# Nanobody variants against an EspG family protein

An aspartate projects from a loop of the target, placing a negative charge beside strands rich in valine, leucine and isoleucine. The target is an ESAT-6 protein secretion system EspG family protein from Pseudonocardiaceae, and the binder is a 123-residue nanobody (VHH).

Target sequence: MLEHQEILRTRTLVRLLQRTGTEPHATLEKGATWYSREALQQIDAEIHAELARVGLANENGVHPDLLATVEAIGHPELEFYGWISGLHDGAPVDLSVLAGSGRGEAFTLVNNEAAGVVVLASVPARELVDAFLLQLPQQSPANAHALSVPKAKVEGRKGESLSEDSLMRSEVPDAAQRELNEFKRIMGLERTGGGQLYVAARNRSGQRQRAEKPITYLDTAEGRWLVEETPGTGEPMLAAAPATPELLRSRLREAQRTLAD

Starting nanobody: EVQLVESGGGLVQPGGSLRLSCAASGFLSGIYLVIGWVRRAPGKGEELVAYIDLVDWDTWYADSVKGRFTISADISKNTAYLQMNSLRVEDTAVYYCARGPYASTDVDSFSDWGQGTLVTVSS

This is the structural model for those sequences.
Amino acid sequence: MLEHQEILRTRTLVRLLQRTGTEPHATLEKGATWYSREALQQIDAEIHAELARVGLANENGVHPDLLATVEAIGHPELEFYGWISGLHDGAPVDLSVLAGSGRGEAFTLVNNEAAGVVVLASVPARELVDAFLLQLPQQSPANAHALSVPKAKVEGRKGESLSEDSLMRSEVPDAAQRELNEFKRIMGLERTGGGQLYVAARNRSGQRQRAEKPITYLDTAEGRWLVEETPGTGEPMLAAAPATPELLRSRLREAQRTLAD
Amino acid sequence: EVQLVESGGGLVQPGGSLRLSCAASGFLSGIYLVIGWVRRAPGKGEELVAYIDLVDWDTWYADSVKGRFTISADISKNTAYLQMNSLRVEDTAVYYCARGPYASTDVDSFSDWGQGTLVTVSS
């Protein structure tokens, strides 16, 4: 386990994974590059110097705690991960986030692609989902009621956009029409950010299984919204709800439970 | 939530030295990659004093402090430092630790601030 947070160049972590025979996780994929033998020798020397500067390498090689964390990153038993974009205090943010556990290690990994660095930390395994959610940009949940509308009413007939006139002529009761109008208003808000969050785990046979659908959130001037398609009574529904940390945690744990076989 | 906490301020004579510390649980963030010190003197606005870029460890200093002040960071202790030498009366200010997403000399790029520590340089 790492004793504190570390900041490394993304290529350093990718190269350490490659040296273990492990393909980088999708959150690190842009760091994977083919190199000649001579280039690899130079890269490995630069990596050693970088790691030595922060106490993660010496004359005996890479620190065992970093190597243990690298092994867990390469072969996680449980993963929460995603791609996150937006603005944070007016600055653009594009992050890839992985929180994973396996073989007695649990970690968070934030890949800032624009900066070419990863922030890596060991975390308590029981706190993994909360450690993952802490990596999201801070944003208040929307101050609103949750909404659920029929998918067909939002999309109209195959490929046809709903018009304001068709909404006004609907057989839908007035309360349902107000809910549909509010849903459409929220979906039309300017985005200040958003993310797609995934859960994956290894089943009893050791095979990696990912929950089919991501958990999607949107950031707006009105706050953070969770947006999802849910099964209705006989038809698909679209939902938008204030994305509290508790709601996001609940959805991530529900997705995890679908993988418990 | 991460909270930046400054310490090491106090009263010192001209020509003296102080070392300010800025500590936080979870010091690194994938968002905040630059640590800086900002000061506010009585009756004056904010002045960026120094920053350190945690990506490449480059430093920057305002002309008013260059050669006298040194910024550093120790990730293993979750702490950044400002070593202030050859202090002058005009260095009297509240000193804030701050974080930003990228290297900039614009004070407004630093969006996550501590509560400050008072440095008084007086005979």

Every structure and every effect on binding here is computed, not measured. Each round compares one mutation with the parent sequence, meaning the best design so far. Residues are numbered sequentially along each chain, without an antibody numbering scheme.

## The CDR1 and CDR2 loops

In round 1, L28F in CDR1 is predicted to impair binding. The mutation replaces a branched aliphatic side chain with a larger, flat ring. Neither the starting nanobody nor the variant can be placed reliably on the target, so no particular contact explains the result.

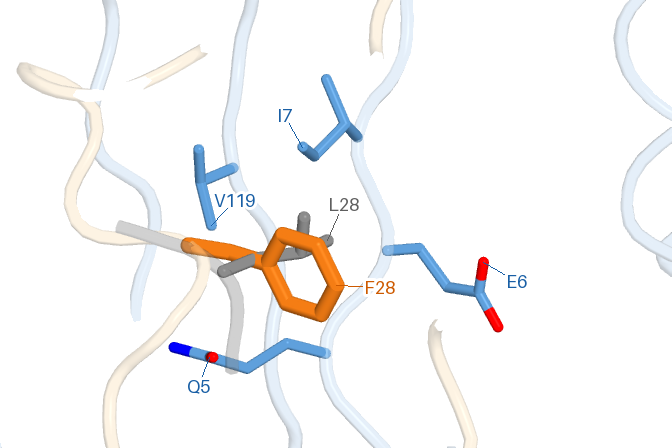
L28F with target residues Q5, E6, I7 and V119, showing the old side chain in gray, the new one in orange and the target's residues in blue. Dashes in these pictures mark polar contacts in a single prediction; a bond that most other predictions lack is treated as absent in the text.

Round 2 tests W57Q in CDR2 and gives a predicted loss. Glutamine can donate a hydrogen bond, as tryptophan can, but lacks its broad aromatic face. That surface may matter, although the binding geometry is uncertain for both sequences.

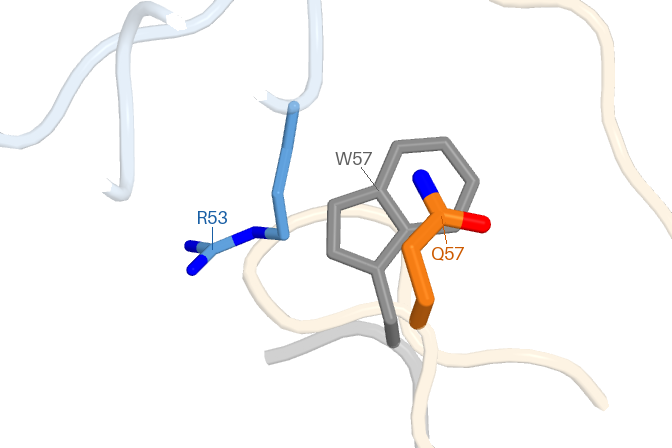
W57Q shown with target residue R53.

Y32N, the CDR1 mutation of round 3, is expected to reduce affinity. Here too an aromatic ring gives way to a small polar amide, and there is no dependable model of the complex from which to read a cause.

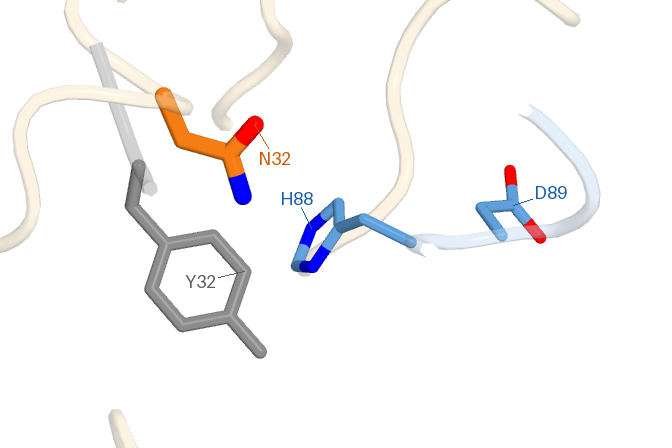
Y32N shown with target residues H88 and D89.

Round 4 brings L54K to CDR2, with a predicted loss of binding. Lysine puts a positive charge where there was only hydrocarbon, which could be costly if the position is partly buried. With the docking unresolved, this remains a guess.

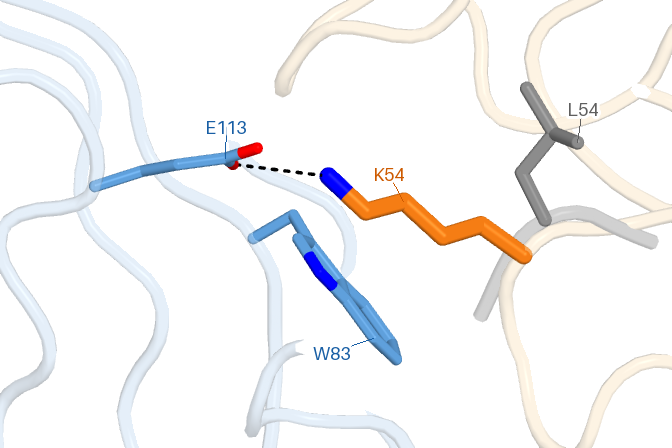
L54K with target residues W83 and E113, the old binder laid onto the new pose.

In round 5, L28H is predicted to impair binding. Histidine offers CDR1 a smaller, more polar ring than phenylalanine, yet it also falls short of leucine. The contacts are still unknown, and the starting nanobody remains the parent sequence.

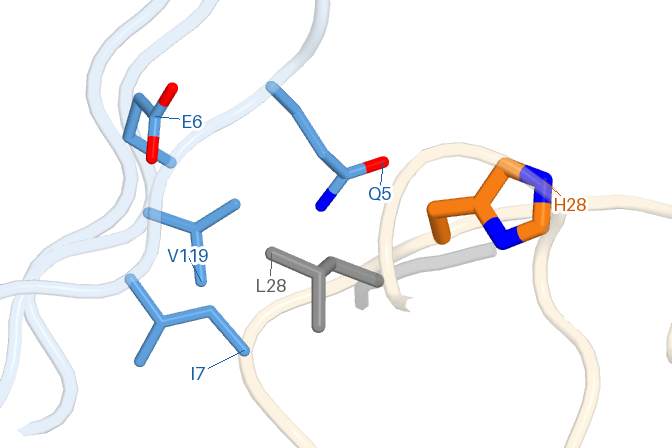
L28H shown with target residues Q5, E6, I7 and V119.

## CDR3 and the loop around target D89

Round 6 introduces P101R in CDR3, and the predicted gain is large. The proline version has no well-defined position on the target, whereas the variant does, with R101 lightly brushing target H88, D89 and A91. Such light contact hardly accounts for the size of the effect. Arginine's positive charge plausibly suits the acidic target D89, and removing proline may also let CDR3 adopt a more suitable backbone shape. P101R is carried forward.

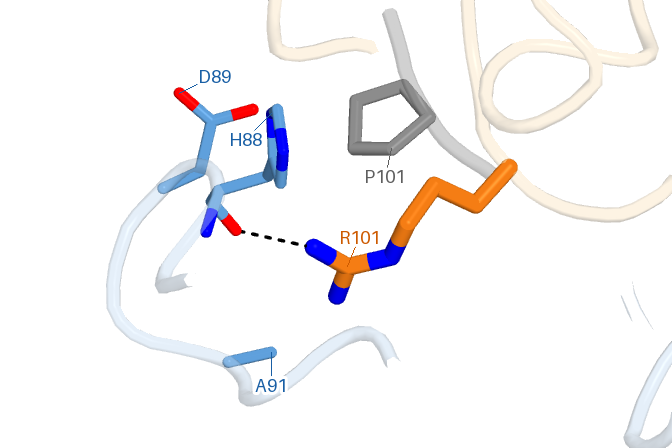
P101R shown with target residues H88, D89 and A91.

S111R, in round 7, is expected to enhance affinity. In the parent sequence, S111 of CDR3 rests against target D89 and forms a hydrogen bond with it. R111 keeps the packing without that bond, and a backbone hydrogen bond between binder L28 and target Q5 also disappears. A second positive charge near the aspartate may outweigh both losses, though the model shows no salt bridge from R111. The parent sequence becomes P101R+S111R.

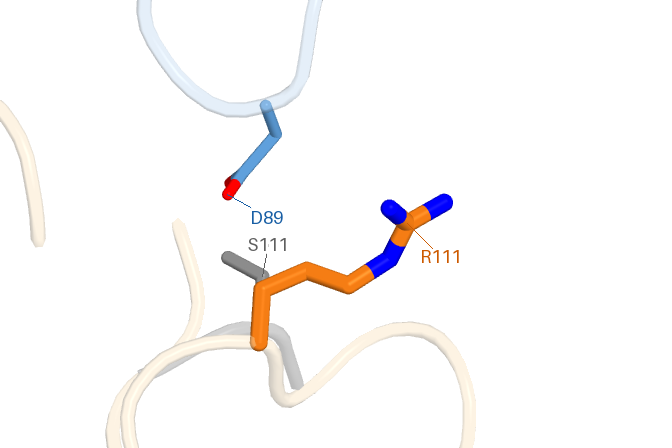
S111R shown with target residue D89.

## CDR1 and CDR2 across the target's strands and helix

Round 8 tests Y32G in CDR1, which is predicted to impair binding severely. Y32 only grazes target H88 and D89, but without it the nanobody docks differently, leaving G32 in faint contact with target R191. Together with the result for asparagine, this suggests that the ring helps shape or position CDR1 beyond what its direct contacts imply.

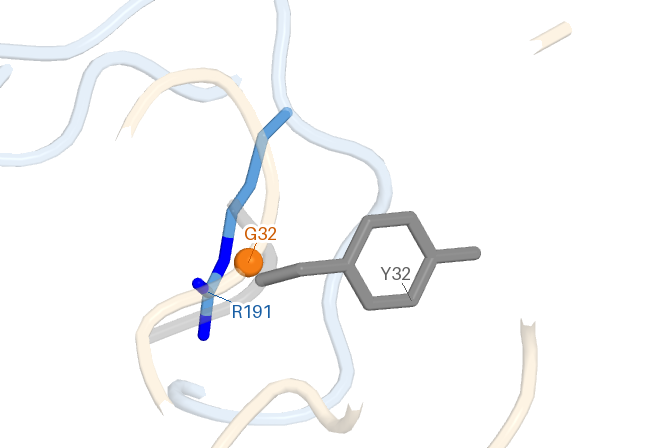
Y32G with target residue R191, the old binder laid onto the new pose.

In round 9, V55Y in CDR2 produces a large predicted loss. V55 nestles against I7, R9 and V117 on the target's strands, while the tyrosine variant has no reliable placement at all. A compact hydrophobic side chain suits this mostly aliphatic patch, and a long phenolic one probably does not fit.

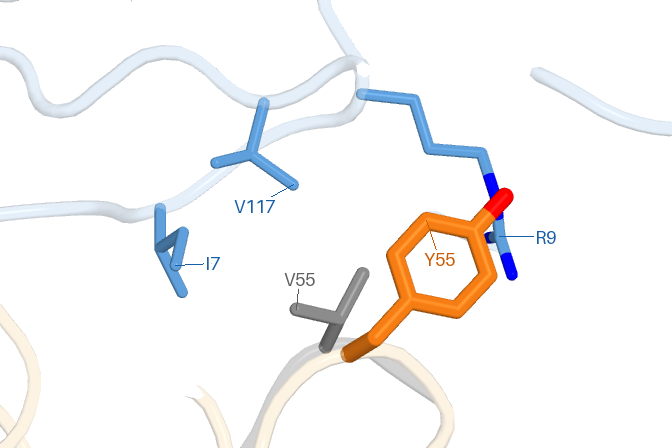
V55Y with target residues I7, R9 and V117, the variant laid onto the earlier design's pose.

I31V, in round 10, leaves predicted binding essentially unchanged. I31 of CDR1 lies against target H88 and L95, and V31 keeps both contacts while adding target V93. The two side chains are hydrophobic, beta-branched and just one carbon apart, so this patch appears to accept either. The parent sequence keeps isoleucine.

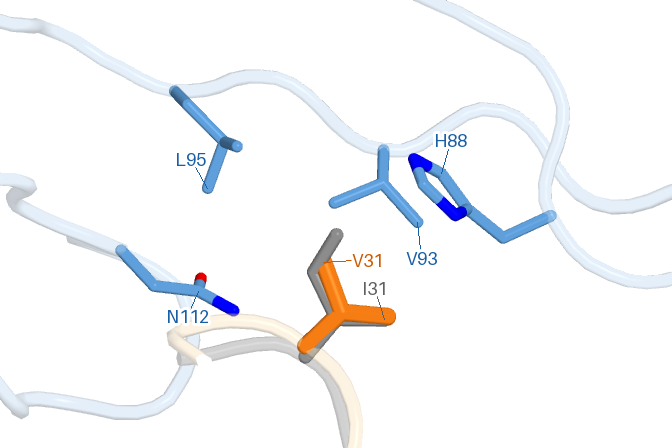
I31V shown with target residues H88, V93, L95 and N112.

Round 11 places W57R in CDR2 and is expected to reduce affinity sharply. W57 skims R53 and V54 on a target helix, whereas R57 skims only V54. Elsewhere, binder L28 loses its packing with target E6 and V119, and binder R101 loses a salt bridge that it makes with target D89 in the parent sequence. New contacts from binder F27, I31 and Y32 to target Q135, V93 and H88, respectively, do not compensate.

Repulsion from target R53 may contribute. However, neutral glutamine also gives a predicted loss in round 2, so the missing aromatic surface is the explanation that fits both variants.

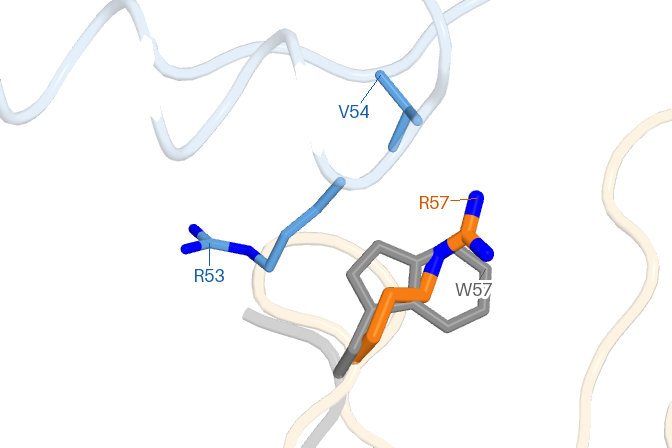
W57R shown with target residues R53 and V54.

## CDR1 between the target's N-terminal segment and N112

In round 12, L28A causes a large predicted loss. L28 lies across target Q5, E6, I7 and V119, and once it is trimmed to a methyl group the nanobody no longer settles into a trustworthy orientation. Leucine seems to act as an anchor, reaching surface that alanine cannot.

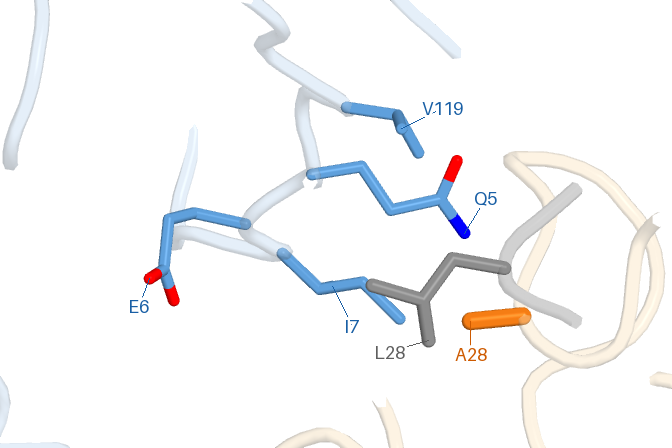
L28A shown with target residues Q5, E6, I7 and V119.

G30A, in round 13, is predicted to improve binding. G30 makes a backbone hydrogen bond to target N112, and A30 preserves it while adding contact with target V110. Neighbouring binder I31 also gains packing against target V93. In exchange, binder L28 loses contact with target V119, and the salt bridge from binder R101 to target D89 is gone.

The new methyl group probably fills a small hydrophobic gap, and alanine may also make the loop less flexible. The parent sequence becomes G30A+P101R+S111R.

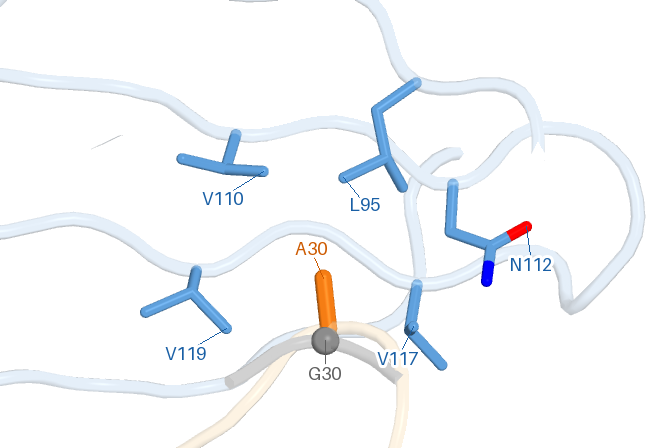
G30A shown with target residues L95, V110, N112, V117 and V119.

Round 14 tests L28F on this parent sequence and gives a predicted loss. Leucine touches target Q5, E6 and I7, but phenylalanine retains only I7. Nearby contacts rearrange as well: binder L54 replaces binder V55 against target I7, and the nanobody's framework residue I75 moves from target H4 to Q5. The rigid ring appears to fit this stretch less closely and to nudge its neighbours, in keeping with the outcome of round 1.

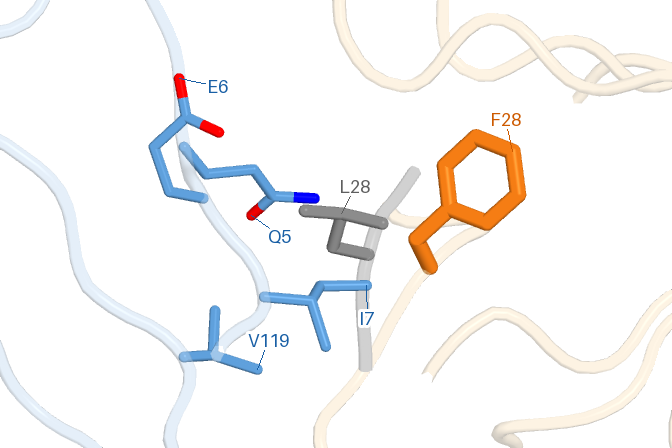
L28F shown with target residues Q5, E6, I7 and V119.

In round 15, L28Y is expected to reduce affinity. Y28 likewise keeps target I7 and gives up Q5 and E6, while binder V55 and I75 come away from target I7 and H4, respectively. Since alanine, histidine, phenylalanine and tyrosine all rank below leucine, its size and branched shape probably matter more than hydrophobicity alone.

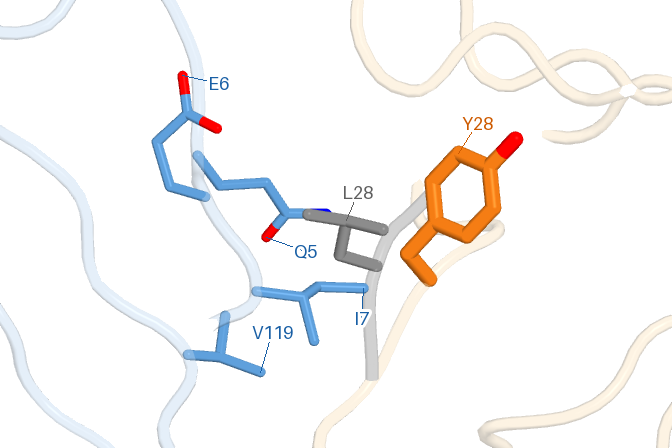
L28Y shown with target residues Q5, E6, I7 and V119.

## The whole interface

The best design of the series is G30A+P101R+S111R, with a large predicted gain over the start and a confidently modelled interface.

Its sequence: EVQLVESGGGLVQPGGSLRLSCAASGFLSAIYLVIGWVRRAPGKGEELVAYIDLVDWDTWYADSVKGRFTISADISKNTAYLQMNSLRVEDTAVYYCARGRYASTDVDSFRDWGQGTLVTVSS

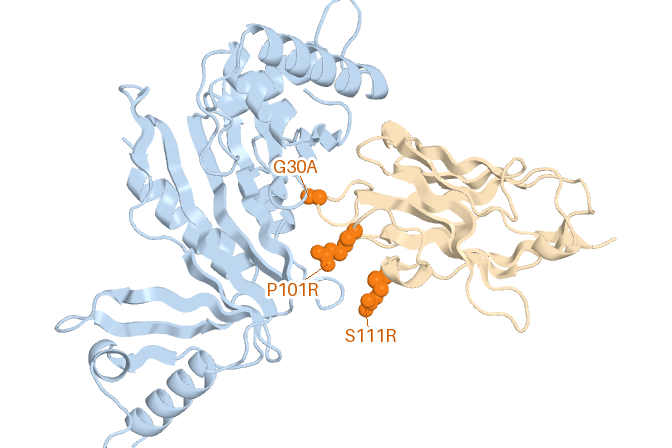
The whole final complex, with the target in pale blue, the binder in pale orange and the side chains that differ from the start as orange spheres.

Over the target's strands, the predictions favor closely fitted aliphatic side chains. In CDR1 these are leucine at 28 against target Q5, E6 and I7, alanine at 30 against target V110 with a backbone hydrogen bond to N112, and isoleucine or valine at 31 against target H88, V93 and L95. In CDR2 they favor a compact valine at 55 against target I7, R9 and V117, and tryptophan at 57, which in this design packs against the target helix at R53 and V54. Binder L33 meets target V117, and framework I75 and S76 meet target H4, but these positions are untested.

Around target D89, the predictions favor tyrosine at binder position 32, now hydrogen-bonded to the aspartate, and arginines at 101 and 111. R111 contacts the aspartate directly. R101 brings the largest predicted gain without keeping its salt bridge, so its role may lie in loop shape or longer-range attraction.

The models argue against rings or alanine at binder position 28, a bulky ring at 55, lysine at 54, and removal of the aromatic side chains at 32 and 57. Added positive charge is favored at the two CDR3 positions near target D89 and disfavored at both CDR2 positions where it is tried.